The binder, a nanobody, covers a patch of β-strands and neighbouring loops on its target, a DUF4864 domain-containing protein from Bacteria. The strands offer mostly hydrophobic side chains, and polar and charged residues sit among them and along the rim. Every structure here is a computed model, and every statement about binding is inferred from such models; nothing has been measured.

Target sequence: MRWFYAVCMGWCLLPLWTQAQDLTANDRVAIRTVIEQQIEAFRRDDAAAAFSYASAAIQQQFETPERFMRMVKTAYQPVYRPRRVVFQEIDETASVPIQPVLLVGPDGVPVIALYPMRQETDGVWRIDGCYLKAIKQERL
Starting binder sequence: QVQLQESGGGLVQAGGSLRLSCAASGSKRPPFFMGWYRQAPGKQREFVAISANGETFYAGSVKGRFTISRDNAKNTVYLQMNSLEPEDTAVYYCNVMDGITLYWGQGTQVTVSA

Predicted complex (target, then binder):
Amino acid sequence: MRWFYAVCMGWCLLPLWTQAQDLTANDRVAIRTVIEQQIEAFRRDDAAAAFSYASAAIQQQFETPERFMRMVKTAYQPVYRPRRVVFQEIDETASVPIQPVLLVGPDGVPVIALYPMRQETDGVWRIDGCYLKAIKQERL
Amino acid sequence: QVQLQESGGGLVQAGGSLRLSCAASGSKRPPFFMGWYRQAPGKQREFVAISANGETFYAGSVKGRFTISRDNAKNTVYLQMNSLEPEDTAVYYCNVMDGITLYWGQGTQVTVSA
Repeated sequence: MRWFYAVCMGWCLLPLWTQAQDLTANDRVAIRTVIEQQIEAFRRDDAAAAFSYASAAIQQQFETPERFMRMVKTAYQPVYRPRRVVFQEIDETASVPIQPVLLVGPDGVPVIALYPMRQETDGVWRIDGCYLKAIKQERL
Repeated sequence: QVQLQESGGGLVQAGGSLRLSCAASGSKRPPFFMGWYRQAPGKQREFVAISANGETFYAGSVKGRFTISRDNAKNTVYLQMNSLEPEDTAVYYCNVMDGITLYWGQGTQVTVSA
């Protein structure tokens, strides 16, 4: 009976796990598309659709589409009802891609929304947060 | 990293014109976002005009009188201010976004006398 230690470790020709440090052109389109689709879902007041574009972590945090929609309506008016939506250059220097978007909400005051993006295990890009950045000088 | 150099402020009579300039350096590409804000004494800094990704935006109080433009070859944004009113008196600040960081200039004083 031949016993061999087929040491597959030295012979693993499997592709190296590539970190998603460089986005493809298709990734950039997918990121923009999912954000646009969530904004459109807000315009229709489609809480289930809007919630479905959020990452699993965000969905776990808010538990239900209705709780999520209520938070967006009360705290994120420029995202809920933007008059203008202008995508900026994606930032790839952080540990995850961040999509900046210039939003003009109902008050006519421009803000920057920062969207951390996550490609989940199903290969789909989802929104892993939204941070409204006022356009003002930071205080020290 | 990004440095902003503003110019063109000064004293002008009501009804007059000024052109502000802001040159950005230390960026490898023309910023997608360049803007003008202003702050009058005792007031919060307020939005004036933004140029972002080929689109322009104006505060209601300046629309039709002010024009933002840019020269990407020089990484410079301009604010043409016409039909100036005393209410336009403020320190004018340019800003740019590089990555996710906002950079601000030091400001240039605009004073409109009656």

Numbering runs sequentially along each chain, so binder positions do not follow an antibody scheme. In the starting model, CDR1 places R29 in a salt bridge with target E89, F32 against Q88 and E89, and F33 against I112 and I135. From CDR2, I50 meets P110, N53 hydrogen-bonds to the backbone of F87, E55 pairs with R84, and F57 lies over R84, V86, L102 and V104. CDR3 contributes M97 on I112, I100 on D91 and L114, and L102 on K133 and I135. Framework residues Y37, F47 and W104 complete the contact. This starting binder is the initial reference.

The variant F32N, A52M pairs a CDR1 mutation with a CDR2 mutation, and it is a poorer predicted binder than the reference. F32 rests on target Q88 and E89, while the small A52 only grazes V86, Q88 and L102. The variant's model is too uncertain to show where N32 and M52 go. Losing an aromatic ring and crowding a small site could both matter, but the pair cannot be separated. The reference stays.

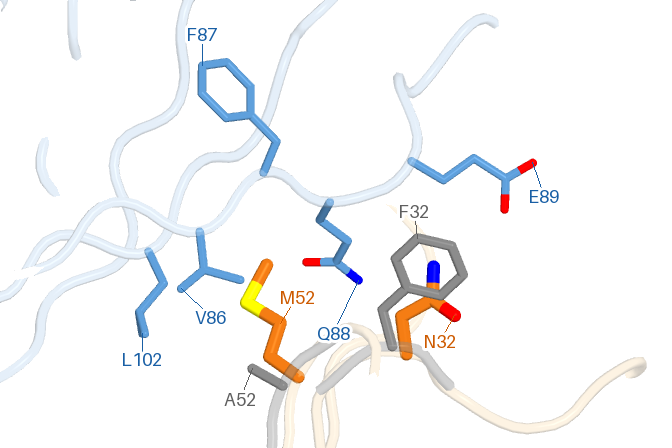
F32N and A52M, with the old side chains in gray, the new ones in orange and target residues V86, F87, Q88, E89 and L102 in blue. Throughout, dashed lines are the polar contacts of just the one model drawn; only those that persist from model to model count as bonds in the text.

The variant L102I, in CDR3, is favored by the calculation. Binder residue 102 touches target K133 and I135 both before and after, so the listed contacts do not explain the gain. Isoleucine is branched closer to the backbone than leucine, and that change of shape may suit the site. L102I is carried into the reference.

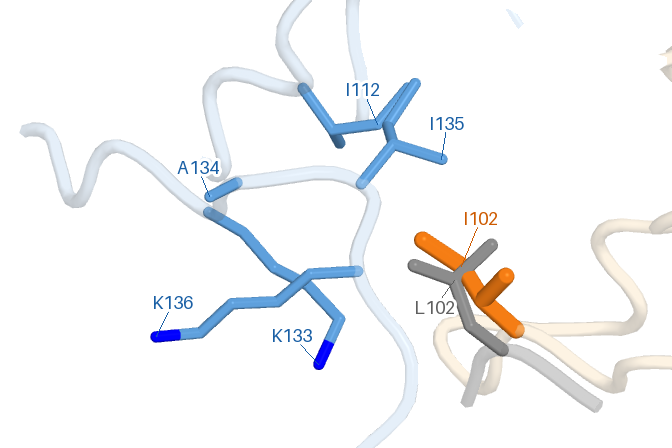
L102I beside target residues I112, K133, A134, I135 and K136.

With F33T, also in CDR1, predicted affinity is about the same. F33 lies against target I112 and I135; T33 gives up both and hydrogen-bonds to Q88 instead. Elsewhere A52 gains V86, while F32 loses F87, E55 loses its salt bridge with R84, and I100 loses L114. The new polar contact may offset part of what is lost. The reference is unchanged.

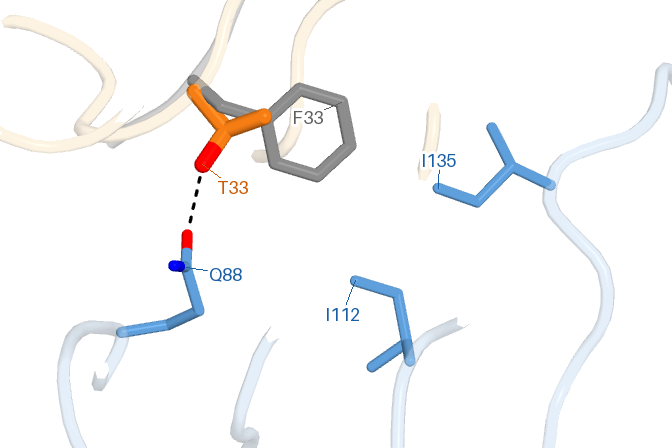
F33T near target residues Q88, I112 and I135.

The variant E55Y, in CDR2, is predicted to weaken binding greatly. E55 forms a salt bridge with target R84, whereas Y55 lies against V86, and M97 gains a contact with P100. Those new contacts evidently do not compensate in the calculation, perhaps because a bulky ring fits this site less well than glutamate. E55 is kept.

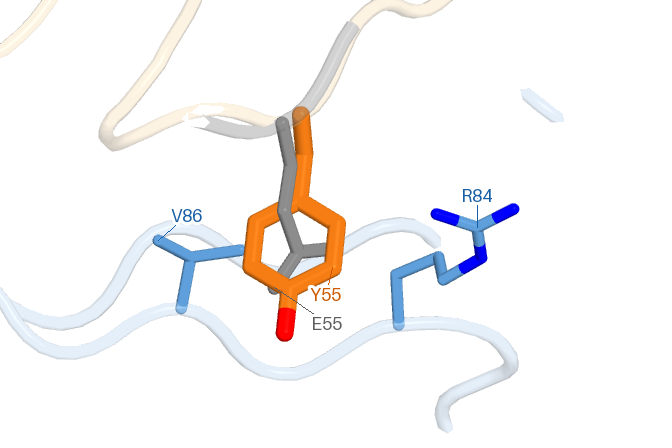
E55Y at target residues R84 and V86.

R29S, N95K changes CDR1 and CDR3 together and is expected to reduce affinity by a wide margin. In the reference, R29 has only a slight contact with target E89, and N95 a slight one with I135. Neither new side chain can be placed reliably. The variant removes a positive charge near acidic E89 and adds one near I135, where K136 is also close; either change could be unfavorable, and nothing here isolates them. Both original residues remain.

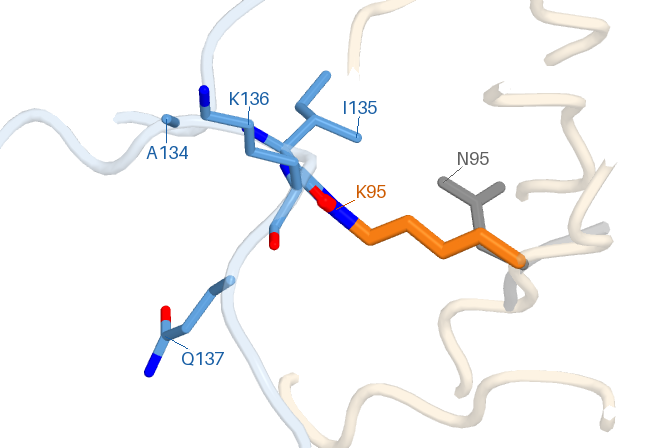
N95K near target residues A134, I135, K136 and Q137.

P31F, N53K, which joins a CDR1 mutation to one in CDR2, is a better predicted binder. Position 31 has no lasting contact with the target in either model. At position 53, asparagine touches V86; lysine keeps that contact and adds a hydrogen bond to the backbone of F87. The longer, positively charged side chain may help beside E89, but the gain belongs to the pair. Both mutations enter the reference.

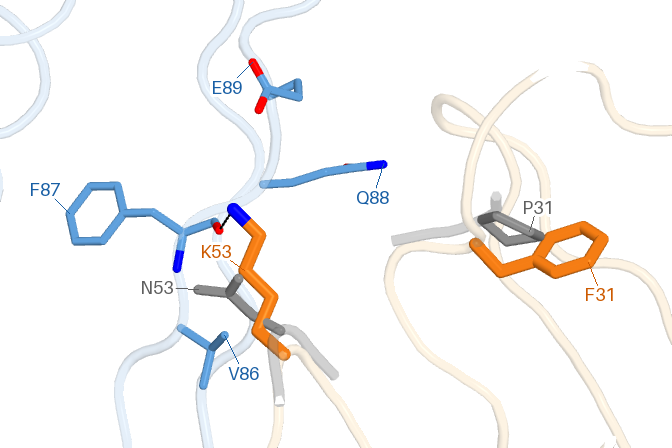
P31F and N53K near target residues V86, F87, Q88 and E89.

The variant F32W, I50E is strongly disfavored by the calculation. In the current reference F32 reaches target V86, F87, Q88, L102 and I112, and I50 rests on P110. The new model gives no dependable placement for either replacement. Tryptophan may be too large for the space phenylalanine fills, and glutamate puts a charge where a hydrophobic side chain meets proline; their shares are unknown. The reference keeps F32 and I50.

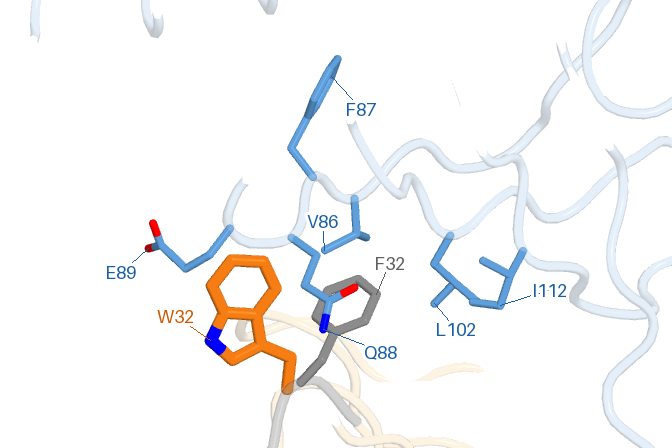
F32W, laid onto the earlier design's pose, with target residues V86, F87, Q88, E89, L102 and I112.

A52K, a single CDR2 mutation, gives a much lower predicted affinity. A52 makes only light contact with target V86 and L102, and K52 has no reliable position in the model. A long, charged side chain is probably hard to fit where a small methyl group sits beside hydrophobic residues. A52 stays.

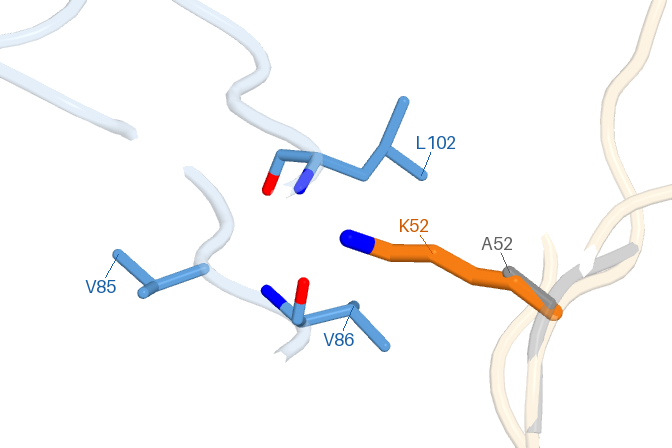
A52K, laid onto the earlier design's pose, with target residues V85, V86 and L102.

The variant I100L, in CDR3, is expected to enhance affinity. I100 lies against target D91; L100 keeps that contact and adds P100. The extra hydrophobic contact with proline is a plausible source of the gain. L100 becomes part of the reference.

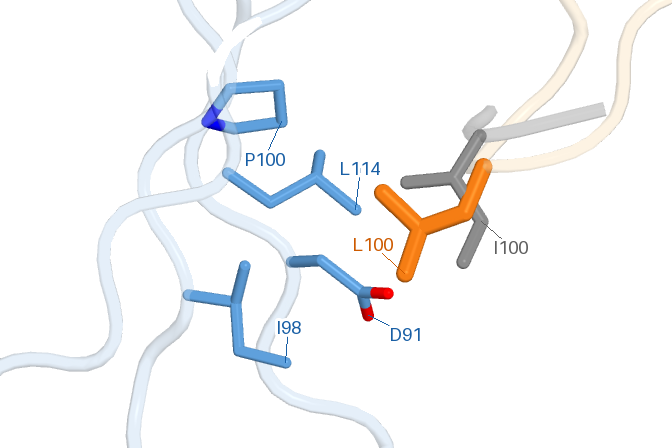
I100L among target residues D91, I98, P100 and L114.

K53L, E55W alters two CDR2 positions, and its predicted affinity is lower. K53 touches target V86 and forms a salt bridge with E89; L53 keeps only the contact with V86. E55 brushes R84 and V86, while W55 settles on V86, and I50 gains L102. More hydrophobic contact thus accompanies a poorer prediction, which may reflect the lost charge pairing, although the two mutations are not separated. The reference retains K53 and E55.

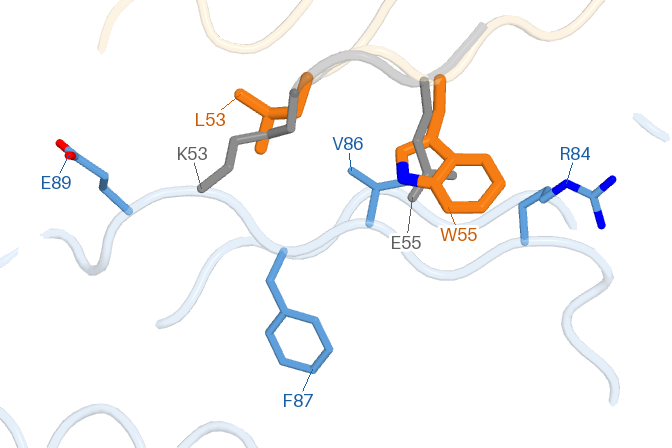
K53L and E55W near target residues R84, V86, F87 and E89.

With L100S, I102P, both in CDR3, binding is predicted to be far weaker. L100 covers target D91 and P100, and I102 covers K133 and I135; the variant's model places neither replacement with confidence. Serine offers little hydrophobic surface, and proline restricts the backbone, so either may disturb this loop. The pair is not adopted.

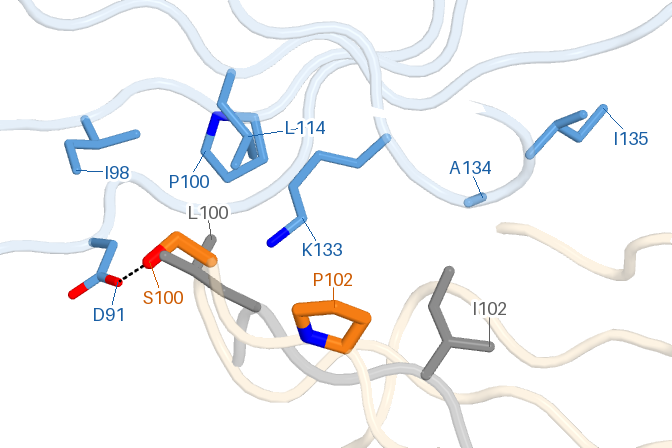
L100S and I102P among target residues D91, I98, P100, L114, K133, A134 and I135.

E55Q, a single CDR2 mutation, leaves predicted affinity about level with the reference. E55 lightly touches target R84 and V86; Q55 keeps only a light touch on V86, and F57 loses V104. Glutamine is close to glutamate in size but uncharged, so the negative charge seems to matter little in this model. E55 is retained.

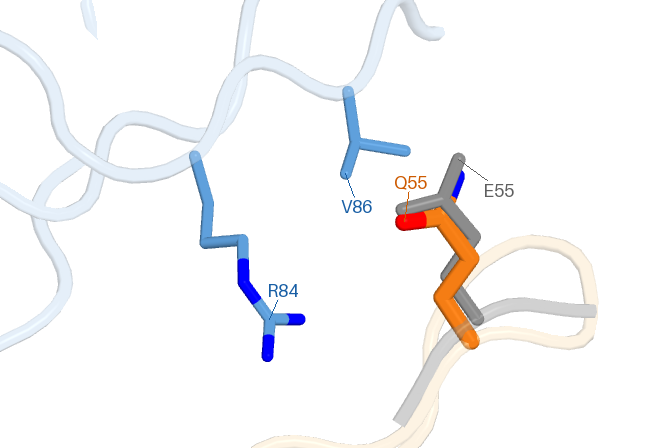
E55Q at target residues R84 and V86.

The variant F32H, T56Q joins mutations in CDR1 and CDR2 and is predicted to bind less well. F32 spans target V86, F87, Q88, L102 and I112, but H32 meets only Q88 and E89. Residue 56 grazes R84 before and after. The hydrogen bond from the backbone of G99 to Q88 disappears, as does L100's contact with P100. Histidine's smaller, more polar ring may suit the hydrophobic strands less well, though T56Q is not ruled out as a contributor. The reference stands.

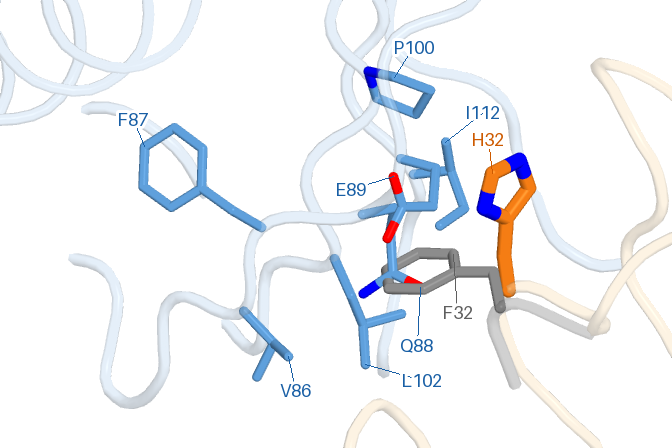
F32H near target residues V86, F87, Q88, E89, P100, L102 and I112.

F32K, L100A pairs CDR1 with CDR3 and is a much poorer predicted binder. It replaces F32, with its broad contact across the strands, and L100, which covers target D91 and P100. The model gives neither new residue a trustworthy position. Lysine brings charge to a largely hydrophobic site and alanine offers less surface, but their effects remain combined. Neither is carried forward.

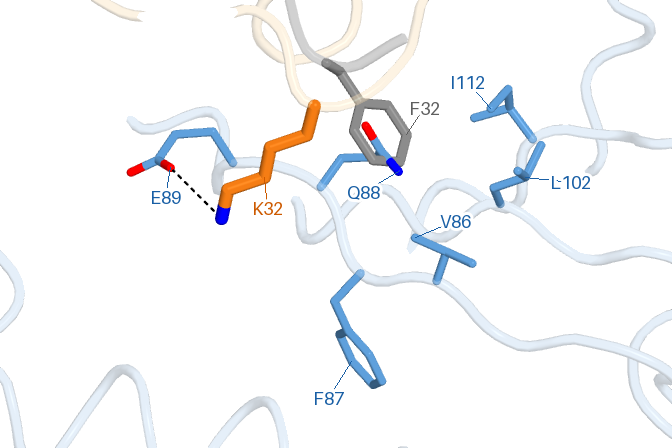
F32K near target residues V86, F87, Q88, E89, L102 and I112.

F32L, tested alone, is predicted to weaken binding severely. L32 touches target Q88 and P100 and loses V86, F87, L102 and I112. The G99 backbone hydrogen bond to Q88 is lost, and L100 shifts from P100 to I98. Leucine is hydrophobic too, so the missing aromatic ring is the likelier reason. F32 remains.

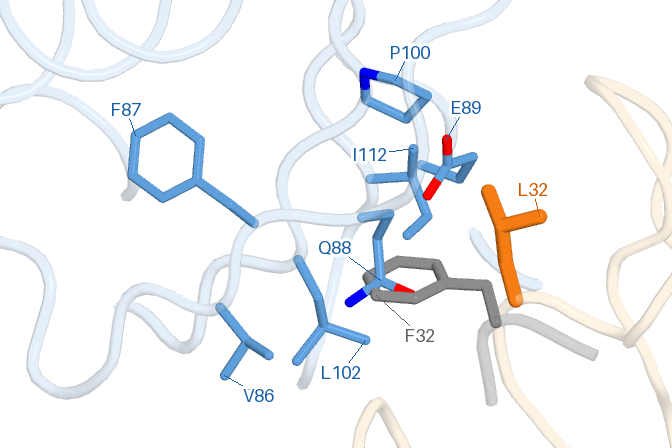
F32L near target residues V86, F87, Q88, E89, P100, L102 and I112.

The CDR1 and CDR2 variant F32M, K53P is heavily disfavored by the calculation. M32 meets target Q88, E89 and P100, away from most of the strand residues under F32. P53 only skims V86 and Q88, without K53's salt bridge to E89. E55 gains V86, but G99 loses its hydrogen bond to Q88 and L100 loses P100. Loss of the ring and loss of the charge pair may both contribute. The reference is kept.

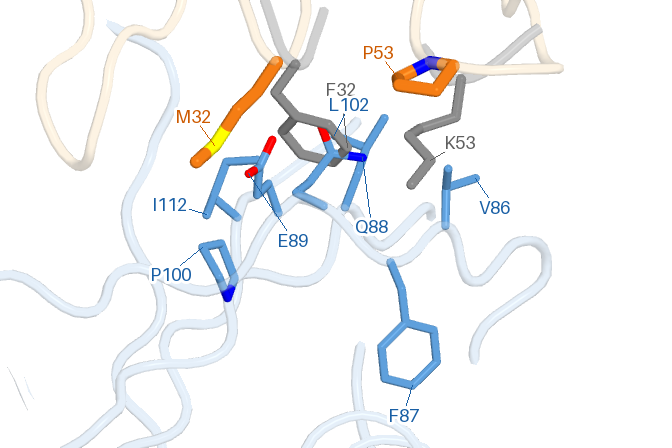
F32M and K53P among target residues V86, F87, Q88, E89, P100, L102 and I112.

F32H on its own is also expected to reduce affinity. H32 touches target Q88 and E89 and hydrogen-bonds to the backbone of E89, but the contacts with V86, F87, L102 and I112 are gone, along with G99's bond to Q88 and L100's contact with P100. The new polar interaction apparently does not make up for the hydrophobic contact. This mutation alone is therefore enough to lower the prediction, without T56Q. F32 stays.

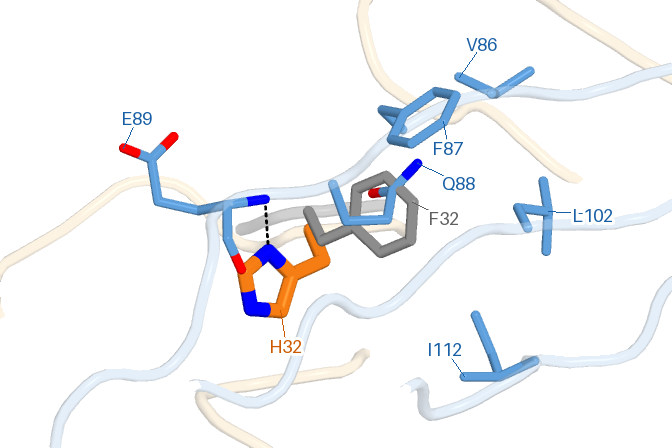
F32H near target residues V86, F87, Q88, E89, L102 and I112.

F32I, I102F, in CDR1 and CDR3, has a far lower predicted affinity. I32 keeps target Q88 and gains E89 but loses V86, F87, L102 and I112. F102 holds K133 and I135 and adds I112. Meanwhile F33 loses I112, G99 loses its bond to Q88, and L100 gains I98. An aliphatic side chain may not replace the ring at position 32, but the contribution of I102F is unresolved. The reference is unchanged.

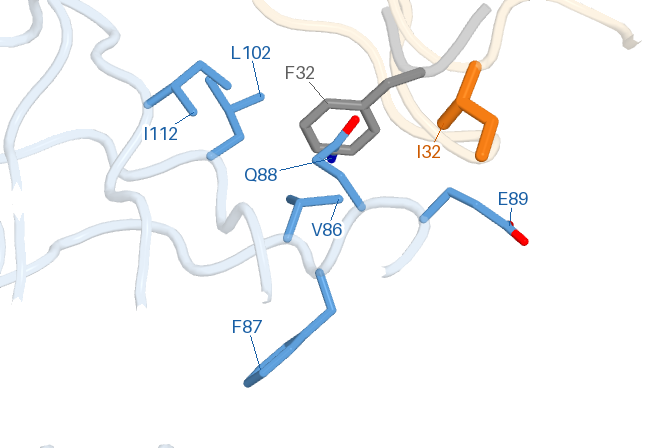
F32I near target residues V86, F87, Q88, E89, L102 and I112.

The best design overall therefore carries L102I, P31F, N53K and I100L, and its predicted affinity is far higher than that of the starting binder.

Final binder sequence: QVQLQESGGGLVQAGGSLRLSCAASGSKRPFFFMGWYRQAPGKQREFVAISAKGETFYAGSVKGRFTISRDNAKNTVYLQMNSLEPEDTAVYYCNVMDGLTIYWGQGTQVTVSA

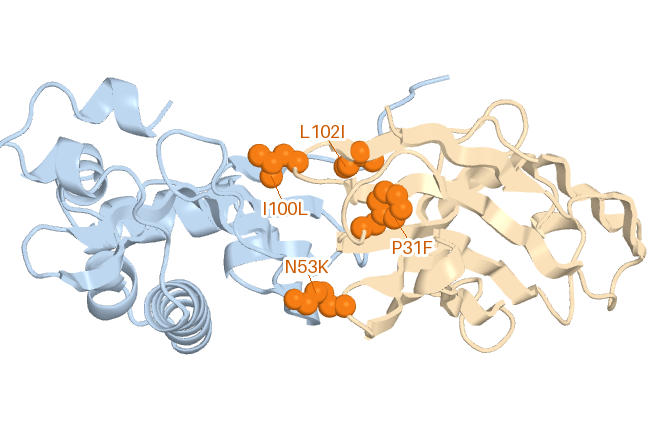
The whole final complex, with the target in pale blue, the binder in pale orange and the side chains that differ from the start as orange spheres.

Taken together, the predictions favor a binder that lays an aromatic ring over the target's hydrophobic strands. Position 32 carries much of this: F32 spans V86, F87, Q88, L102 and I112, and no replacement tried there is favored. Histidine and leucine, each tested alone, lower the prediction, leucine more severely; asparagine, tryptophan, lysine, methionine and isoleucine appear only alongside other mutations, so their own effects are less certain. F33 is more permissive, since threonine leaves the prediction about the same.

In CDR2, position 52 wants a small side chain: lysine alone is strongly disfavored, and methionine fares poorly in a pair. Position 53 seems to suit lysine, which can reach V86 and pair with E89, though its gain came with P31F and its losses came in pairs too. Position 55 accepts glutamate or glutamine, but tyrosine is strongly disfavored, and tryptophan does no better in a pair. I50 against P110 is best left hydrophobic, a tentative lesson because glutamate was tried there only with F32W.

In CDR3, leucine at 100 and isoleucine at 102 are each favored on their own, covering D91 and P100, and K133 and I135, respectively. Serine or alanine at 100, and proline or phenylalanine at 102, appear only in disfavored pairs and are best treated with caution. R29 and N95 are also safer kept, though which of them matters is unresolved. Overall, the calculations favor hydrophobic side chains of fitting shape over the strands and a positive charge near E89, and they warn against bulk or charge in tight, hydrophobic spots.